# Mutating a minibinder against formate dehydrogenase

The surface covered by the binder was a mostly helical patch of formate dehydrogenase from a Gammaproteobacteria bacterium. A phenylalanine and a tryptophan lay side by side at its centre, where a helix ran into a short loop, with methionines and basic side chains around them.

Target sequence: MTRPVKMINQIALNMSANGSHDEVALQVAQHLEKFWTGTMKTRVIKQCSIENTEFSLISRKALHYLEAMQKAKPS

Starting binder, 72 residues: SEKDYIEDAVDILEEVVEDLKPLMSDSEEKEIREIIKELRKVAKINPKLAQIALASLIQQLEEIAEQKAEKQ

All structures described here, and all gains and losses in binding, were computed rather than measured.

In the starting model, binder helix 2 ran along target residues K34 to G38, with its I35 resting on the target's F35 and W36. Binder helix 3 met the same aromatic pair and extended to target M7, I11, H31 and R43. Each step mutated the best design so far and was compared with it.

## Step 1. E31L, L39M and E63K

For binding to the target, E31L, L39M and E63K together were predicted to be strongly detrimental. In helix 2, binder E31 had lain against target T37 and hydrogen-bonded to the G38 backbone, while binder L39 grazed target F35. In helix 3, E63 had formed a salt bridge with target R43.

The variant could not be placed reliably on the target. Leucine cannot make the side-chain hydrogen bond, and lysine would bring like charges together, so either may have contributed.

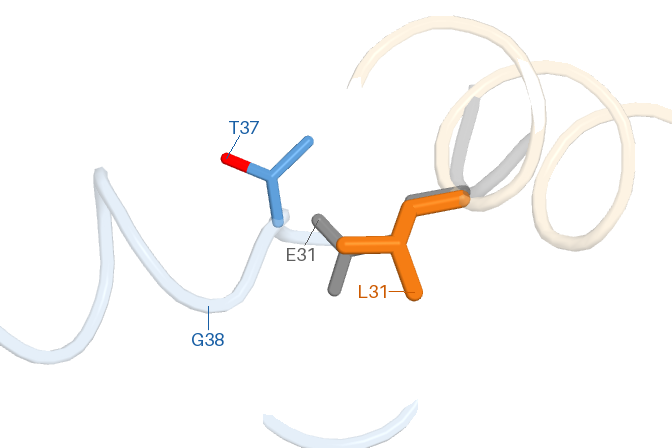
E31L near target T37 and G38, with the variant laid onto the earlier pose, the old side chain in gray, the new one in orange and target residues in blue. In every panel, a dashed line is a polar contact in that particular model; only those that persist from model to model count as bonds in the text.

## Step 2. E38R, S56A and Q60L

With E38R, S56A and Q60L installed, the design was predicted to be a far inferior binder. Binder E38 had paired with target K34. On binder helix 3, S56 had hydrogen-bonded to target H31 and W36, and Q60 to the backbone of target F35 and T37.

No dependable complex emerged. Alanine and leucine side chains cannot form those hydrogen bonds, which offered a plausible explanation, although the mutations were not separated.

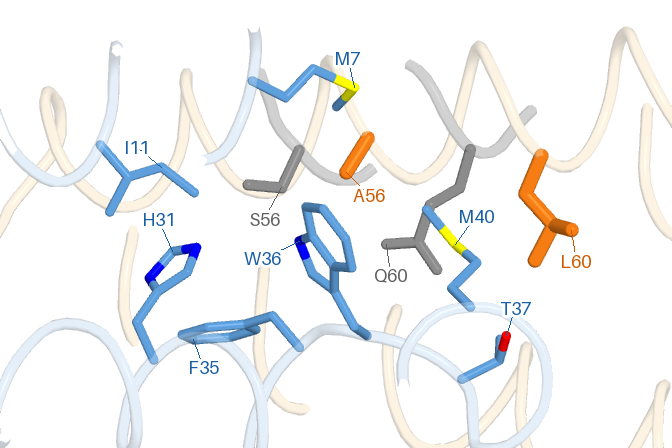
Q60L and S56A, with target residues including H31, F35, W36 and T37.

## Step 3. L39I, Q59S and Q60I

When the binder acquired L39I, Q59S and Q60I, the modelled complex became less stable. Binder I39 made fuller contact with target F35, and binder S59 reached target R3 as well as M7. Binder I60 still lay against target W36 and M40 but lacked the glutamine's hydrogen bonds to the backbone. Nonpolar contact alone therefore seemed a poor substitute at position 60, and the starting design was retained.

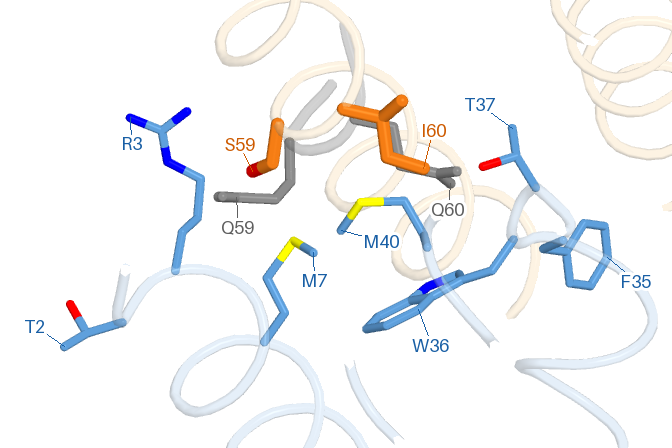
Q60I and Q59S, with target residues including R3, M7, W36 and M40.

## Step 4. E38R and L39V

The E38R and L39V variant was a keeper, predicted to bind the target better. Binder R38 exchanged the salt bridge with target K34 for a hydrogen bond to that residue's backbone, and stayed against target F35. Binder V39 settled onto the same ring, which leucine had only brushed.

Arginine can donate hydrogen bonds to carbonyls exposed at the end of a helix, and the compact valine may have fitted better beside the ring. Neither could be credited alone, and both were carried forward.

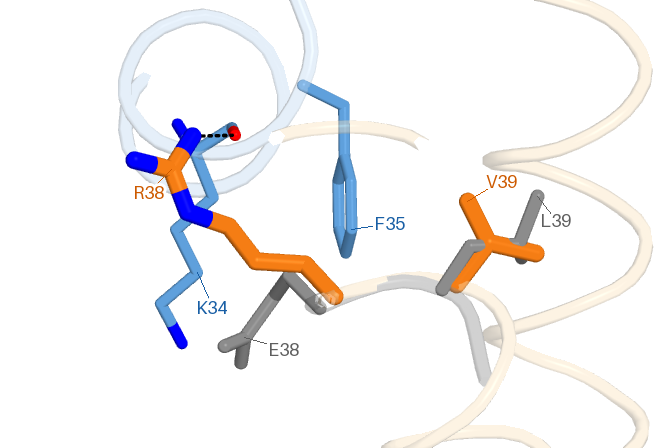
E38R and L39V beside target K34 and F35.

## Step 5. L49D, A53H and Q67D

The combination of L49D, A53H and Q67D, all in helix 3, was computed to be highly detrimental to binding. Binder D49 gave up faint contacts with target M15 and H31, while binder D67 gained a salt bridge with target R43. Binder H53 kept the alanine's contact with target F35 and hydrogen-bonded to target H31.

However, binder I52 left target H31, and binder Q59 left target M7. The bulkier histidine may have propped the helix away from the surface.

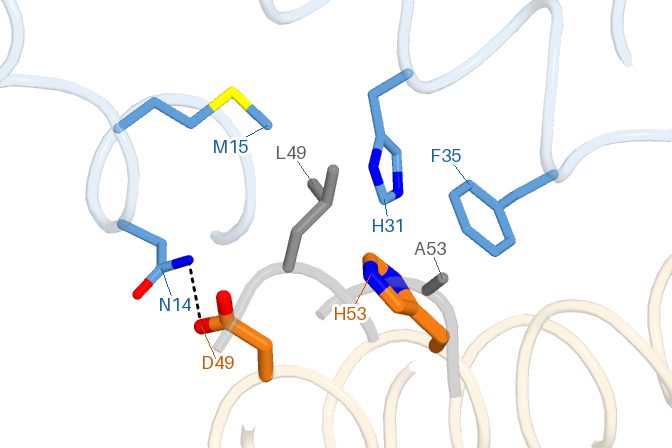
A53H and L49D with target N14, M15, H31 and F35.

## Step 6. E31D, L49D and Q67E

With E31D, L49D and Q67E in place, the design was predicted to be a superior binder. Binder D31 preserved the contacts with target T37 and the G38 backbone using a shorter side chain. Binder E67 turned a marginal contact with target R43 into a salt bridge, a plausible source of the gain. Binder E63 now paired with target R3 and touched P4, while binder I52 lost target N14.

Binder D49 again had no lasting partner, and its presence here suggested that it had not driven the loss in step 5. This variant became the best design so far.

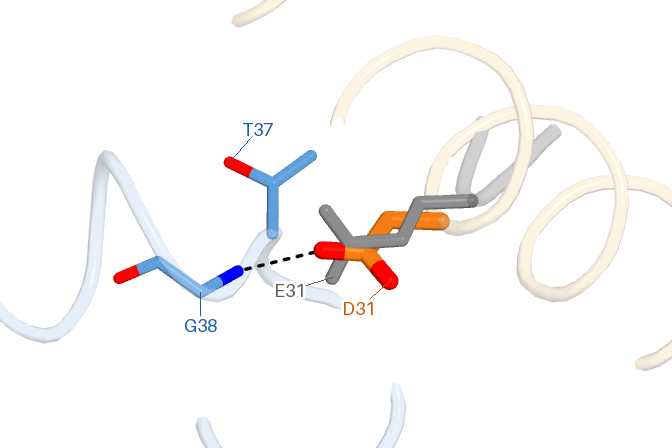
E31D beside target T37 and G38.

## Step 7. A53H and E63Q

Once the binder acquired A53H and E63Q, the complex was expected to be much less stable. Binder Q63 replaced the salt bridge to target R3 with a hydrogen bond. Binder H53 again bonded to target H31, but binder S56 lost its own bond to that residue, and binder I52 lost target I11 and H31. The histidine appeared to gain its contact at its neighbours' expense, although the lost charge could also have mattered.

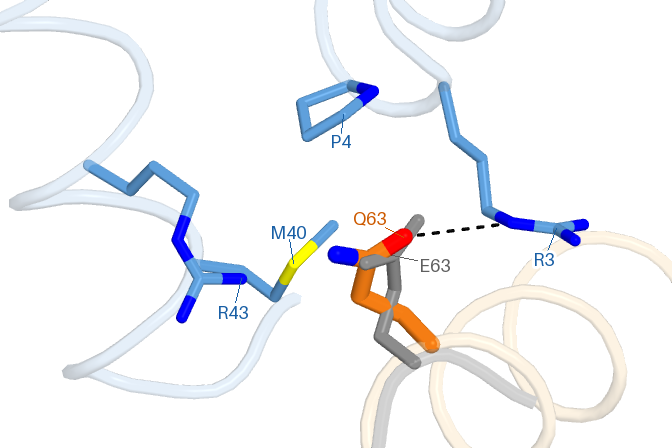
E63Q with target R3, P4, M40 and R43.

## Step 8. E2L and A53H

The E2L and A53H variant was dropped, with far worse predicted binding. Binder position 2, in helix 1, made no persistent contact with the target before or after. Binder H53 lay against target H31 and F35, and binder I52 and S56 lost the same contacts as in step 7. With the other mutation off the interface, crowding at position 53 was the likeliest cause.

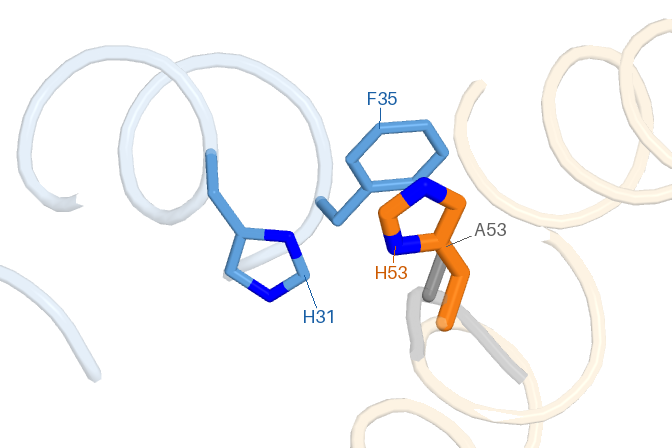
A53H beside target H31 and F35.

## Step 9. Y5E, Q59N and Q60Y

For target binding, Y5E, Q59N and Q60Y were predicted to be severely detrimental. Binder position 5 remained off the interface, and binder N59 only skimmed target Q10. Binder Y60 abandoned the glutamine's site at target F35, W36, T37 and M40 for R3 and M7.

The binder shifted, so that its I32 lost target T37 and its I35 lost target F35. New contacts, including a salt bridge from binder E28 to target R3, did not compensate. Tyrosine was probably unable to fit where the amide had bonded.

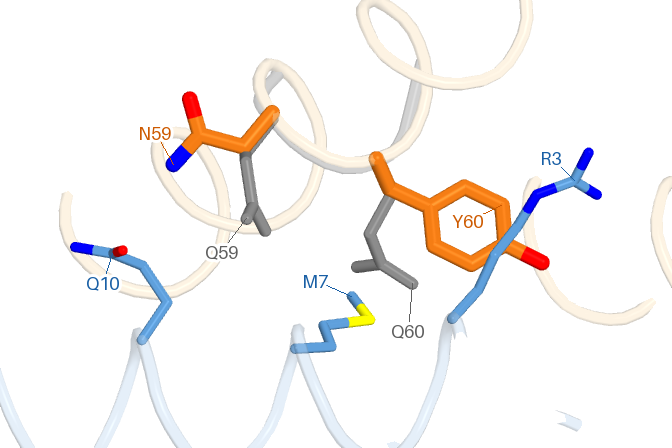
Q60Y and Q59N near target R3, M7 and Q10, with the old binder laid onto the new pose.

## Step 10. A53H, S56A and E63Q

Carrying A53H, S56A and E63Q, the design was computed to be a much poorer binder. Its position on the target was too uncertain for contacts to be assigned. Earlier models suggested a double cost near target H31, with histidine crowding the site and alanine removing the hydroxyl that had bonded to target H31 and W36.

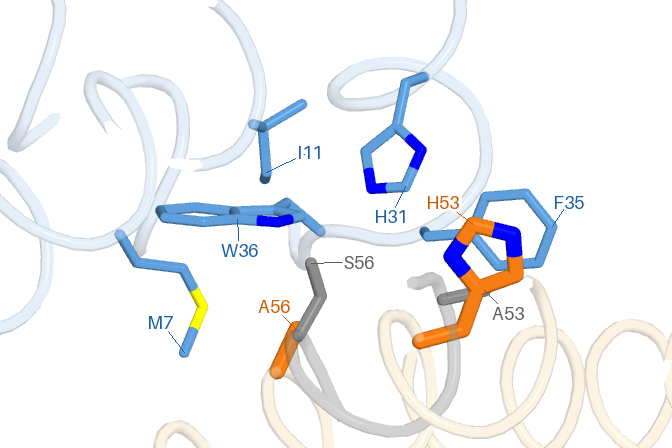
S56A and A53H, with target residues including H31, F35 and W36.

## Step 11. I35Q and Q60Y

After the binder took on I35Q and Q60Y, the predicted complex was far less stable. Binder I35 had covered target F35, W36 and T37 from helix 2, while binder Q60 engaged the same stretch from helix 3. No trustworthy arrangement was found. A polar amide probably suited the aromatic patch less well than isoleucine, but Q60Y had already accompanied a large loss and might have been sufficient.

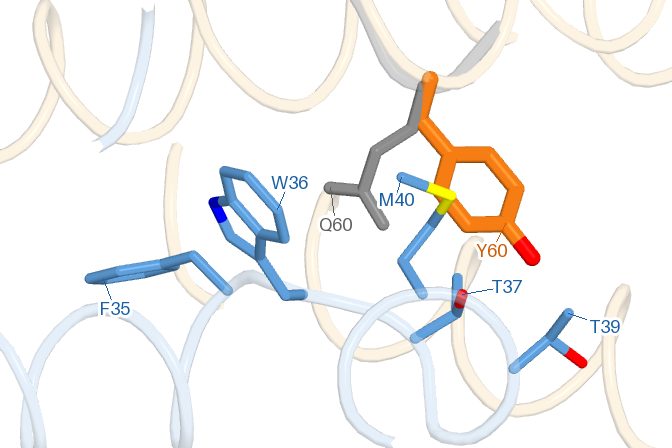
Q60Y near target F35, W36, T37 and M40, with the variant laid onto the earlier pose.

## Step 12. S56A, Q60Y and I64V

The S56A, Q60Y and I64V variant was set aside, as it was expected to bind much worse. The binder moved: its A56 lay on target M7 and I11, its Y60 on target R3 and M7, and its V64 on target R3. The hydrogen bonds from binder positions 56 and 60 disappeared, as did that from binder D31 to target G38. This suggested that the central polar residues helped to hold the binder in register.

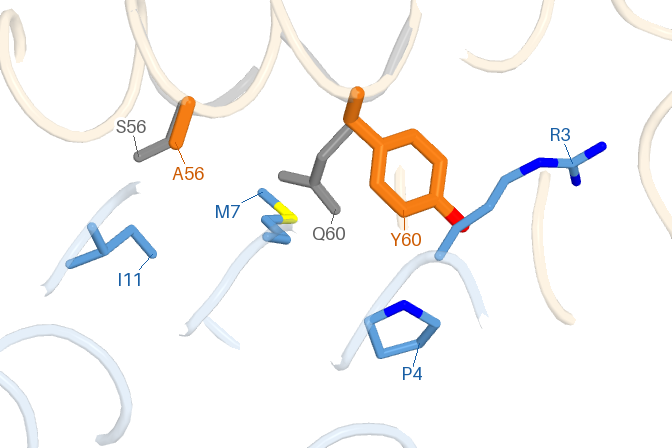
Q60Y and S56A near target R3, P4, M7 and I11, with the old binder laid onto the new pose.

## Step 13. Q59N, E63Q and E67D

For binding to the target, Q59N, E63Q and E67D were predicted to be beneficial. On binder helix 3, the shorter N59 kept target R3 and M7, and D67 kept the salt bridge with target R43. Binder Q63 lost its charge but lay against target R3, P4 and now M40. Binder E62 paired with target R3, and binder E28 reached target T39.

A closer fit at this edge may explain the gain, which could not be assigned to one mutation. All were carried forward. The result also suggested that these residues had not been the main liabilities in earlier variants.

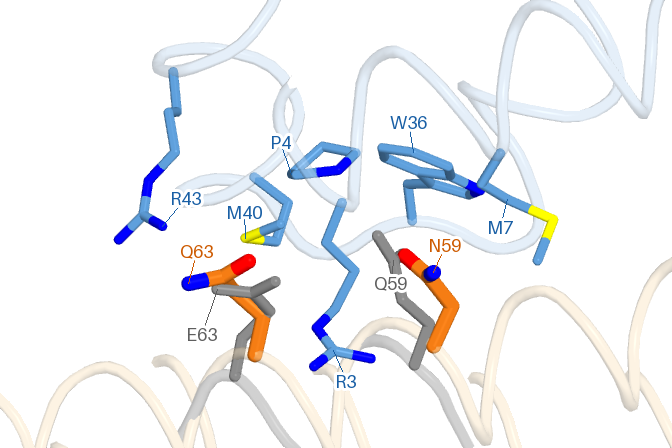
Q59N and E63Q, with target residues including R3, P4, M7 and M40.

## Step 14. A53H and S56A

With A53H and S56A installed, the design was modelled as a greatly inferior binder. Binder A56 still touched target W36 but could not hydrogen-bond to it or to target H31. Binder H53 bonded to that histidine, while binder I52 lost target I11 and H31, and binder Q63 lost target R3. The new bond apparently could not offset the missing hydroxyl and disturbed packing.

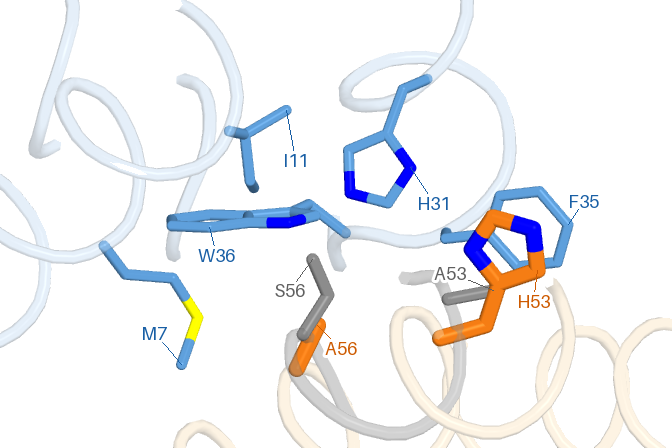
S56A and A53H, with target residues including I11, H31, F35 and W36.

## Step 15. N46D, A53H and Q60Y

When the binder acquired N46D, A53H and Q60Y, the computed complex became much less stable. D46, in a binder loop, only brushed target K34. Binder H53 contacted target M7, H31 and F35, and binder Y60 moved to target R3, P4 and M7.

Binder helix 2 slipped, losing its contacts from E28 to target T39, D31 to target G38 and I32 to target T37. The resemblance to steps 9 and 12 implicated the shared tyrosine in the movement.

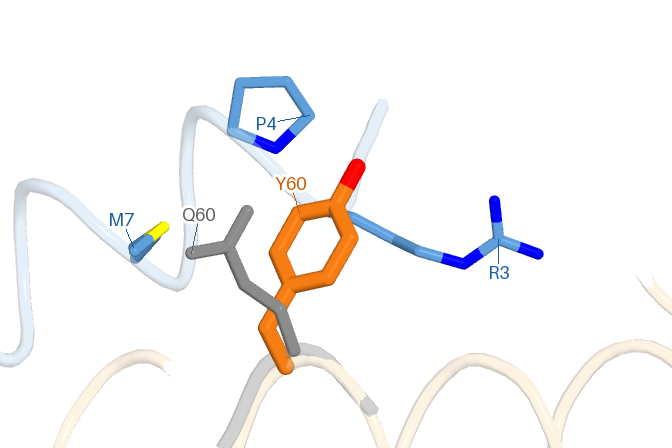
Q60Y near target R3, P4 and M7, with the old binder laid onto the new pose.

## Step 16. S27Q, I35Q and A53H

The S27Q, I35Q and A53H variant was discarded, with far weaker predicted binding. Binder S27, in helix 2, had had no stable partner, whereas binder I35 and A53 had both touched target F35. The variant adopted no convincing position, so contacts could not explain the loss. Added polarity and bulk around that ring were plausible causes.

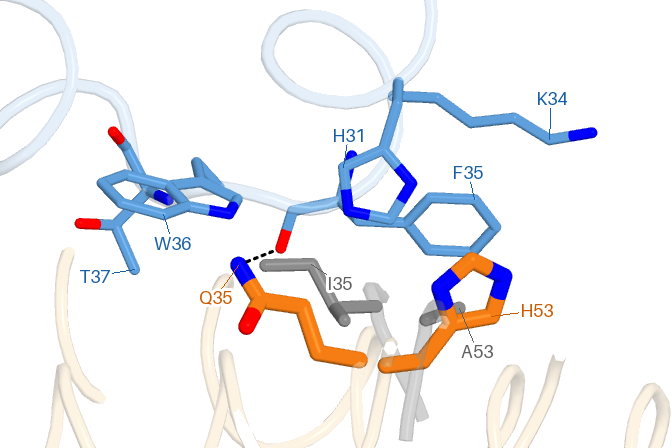
I35Q and A53H with target H31, K34, F35, W36 and T37.

## The resulting design

The best design overall came from step 13 and was predicted to bind far better than the start. It carried E31D, E38R, L39V, L49D, Q59N, E63Q and Q67D, and its interface was modelled with confidence.

Final sequence: SEKDYIEDAVDILEEVVEDLKPLMSDSEEKDIREIIKRVRKVAKINPKDAQIALASLINQLEQIAEDKAEKQ

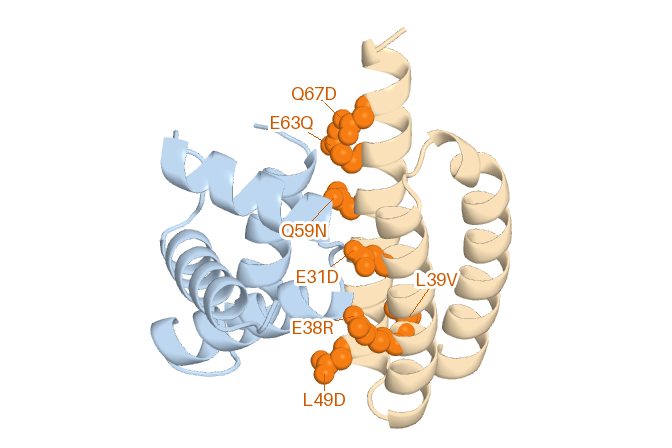
The whole final complex, with the target in pale blue, the binder in pale orange and side chains that differ from the start as orange spheres.

## What this target wants from a binder

The predictions favored compact nonpolar side chains around target F35 and W36, supplied by binder I35, V39, V42 and A53, flanked by binder I32 on target T37 and binder I52 on target I11 and H31. Within this core they favored specific hydrogen bonds, from a serine at binder position 56 to target H31 and W36, and from a glutamine at position 60 to the backbone of target F35 and T37.

At the edges, the preferred design bonded to the target backbone through D31 and R38, and met target R3 and R43 with the acidic E62 and D67. Neutral amides at binder positions 59 and 63 covered target R3, P4, M7 and M40.

The predictions disfavored every variant that put histidine at binder position 53, alanine at 56, glutamine at 35, or leucine, isoleucine or tyrosine at 60. Because mutations always came in groups, these preferences remain inferences. Together they favor keeping position 53 small and the central hydrogen bonds intact, while adjusting side-chain length and charge around the rim.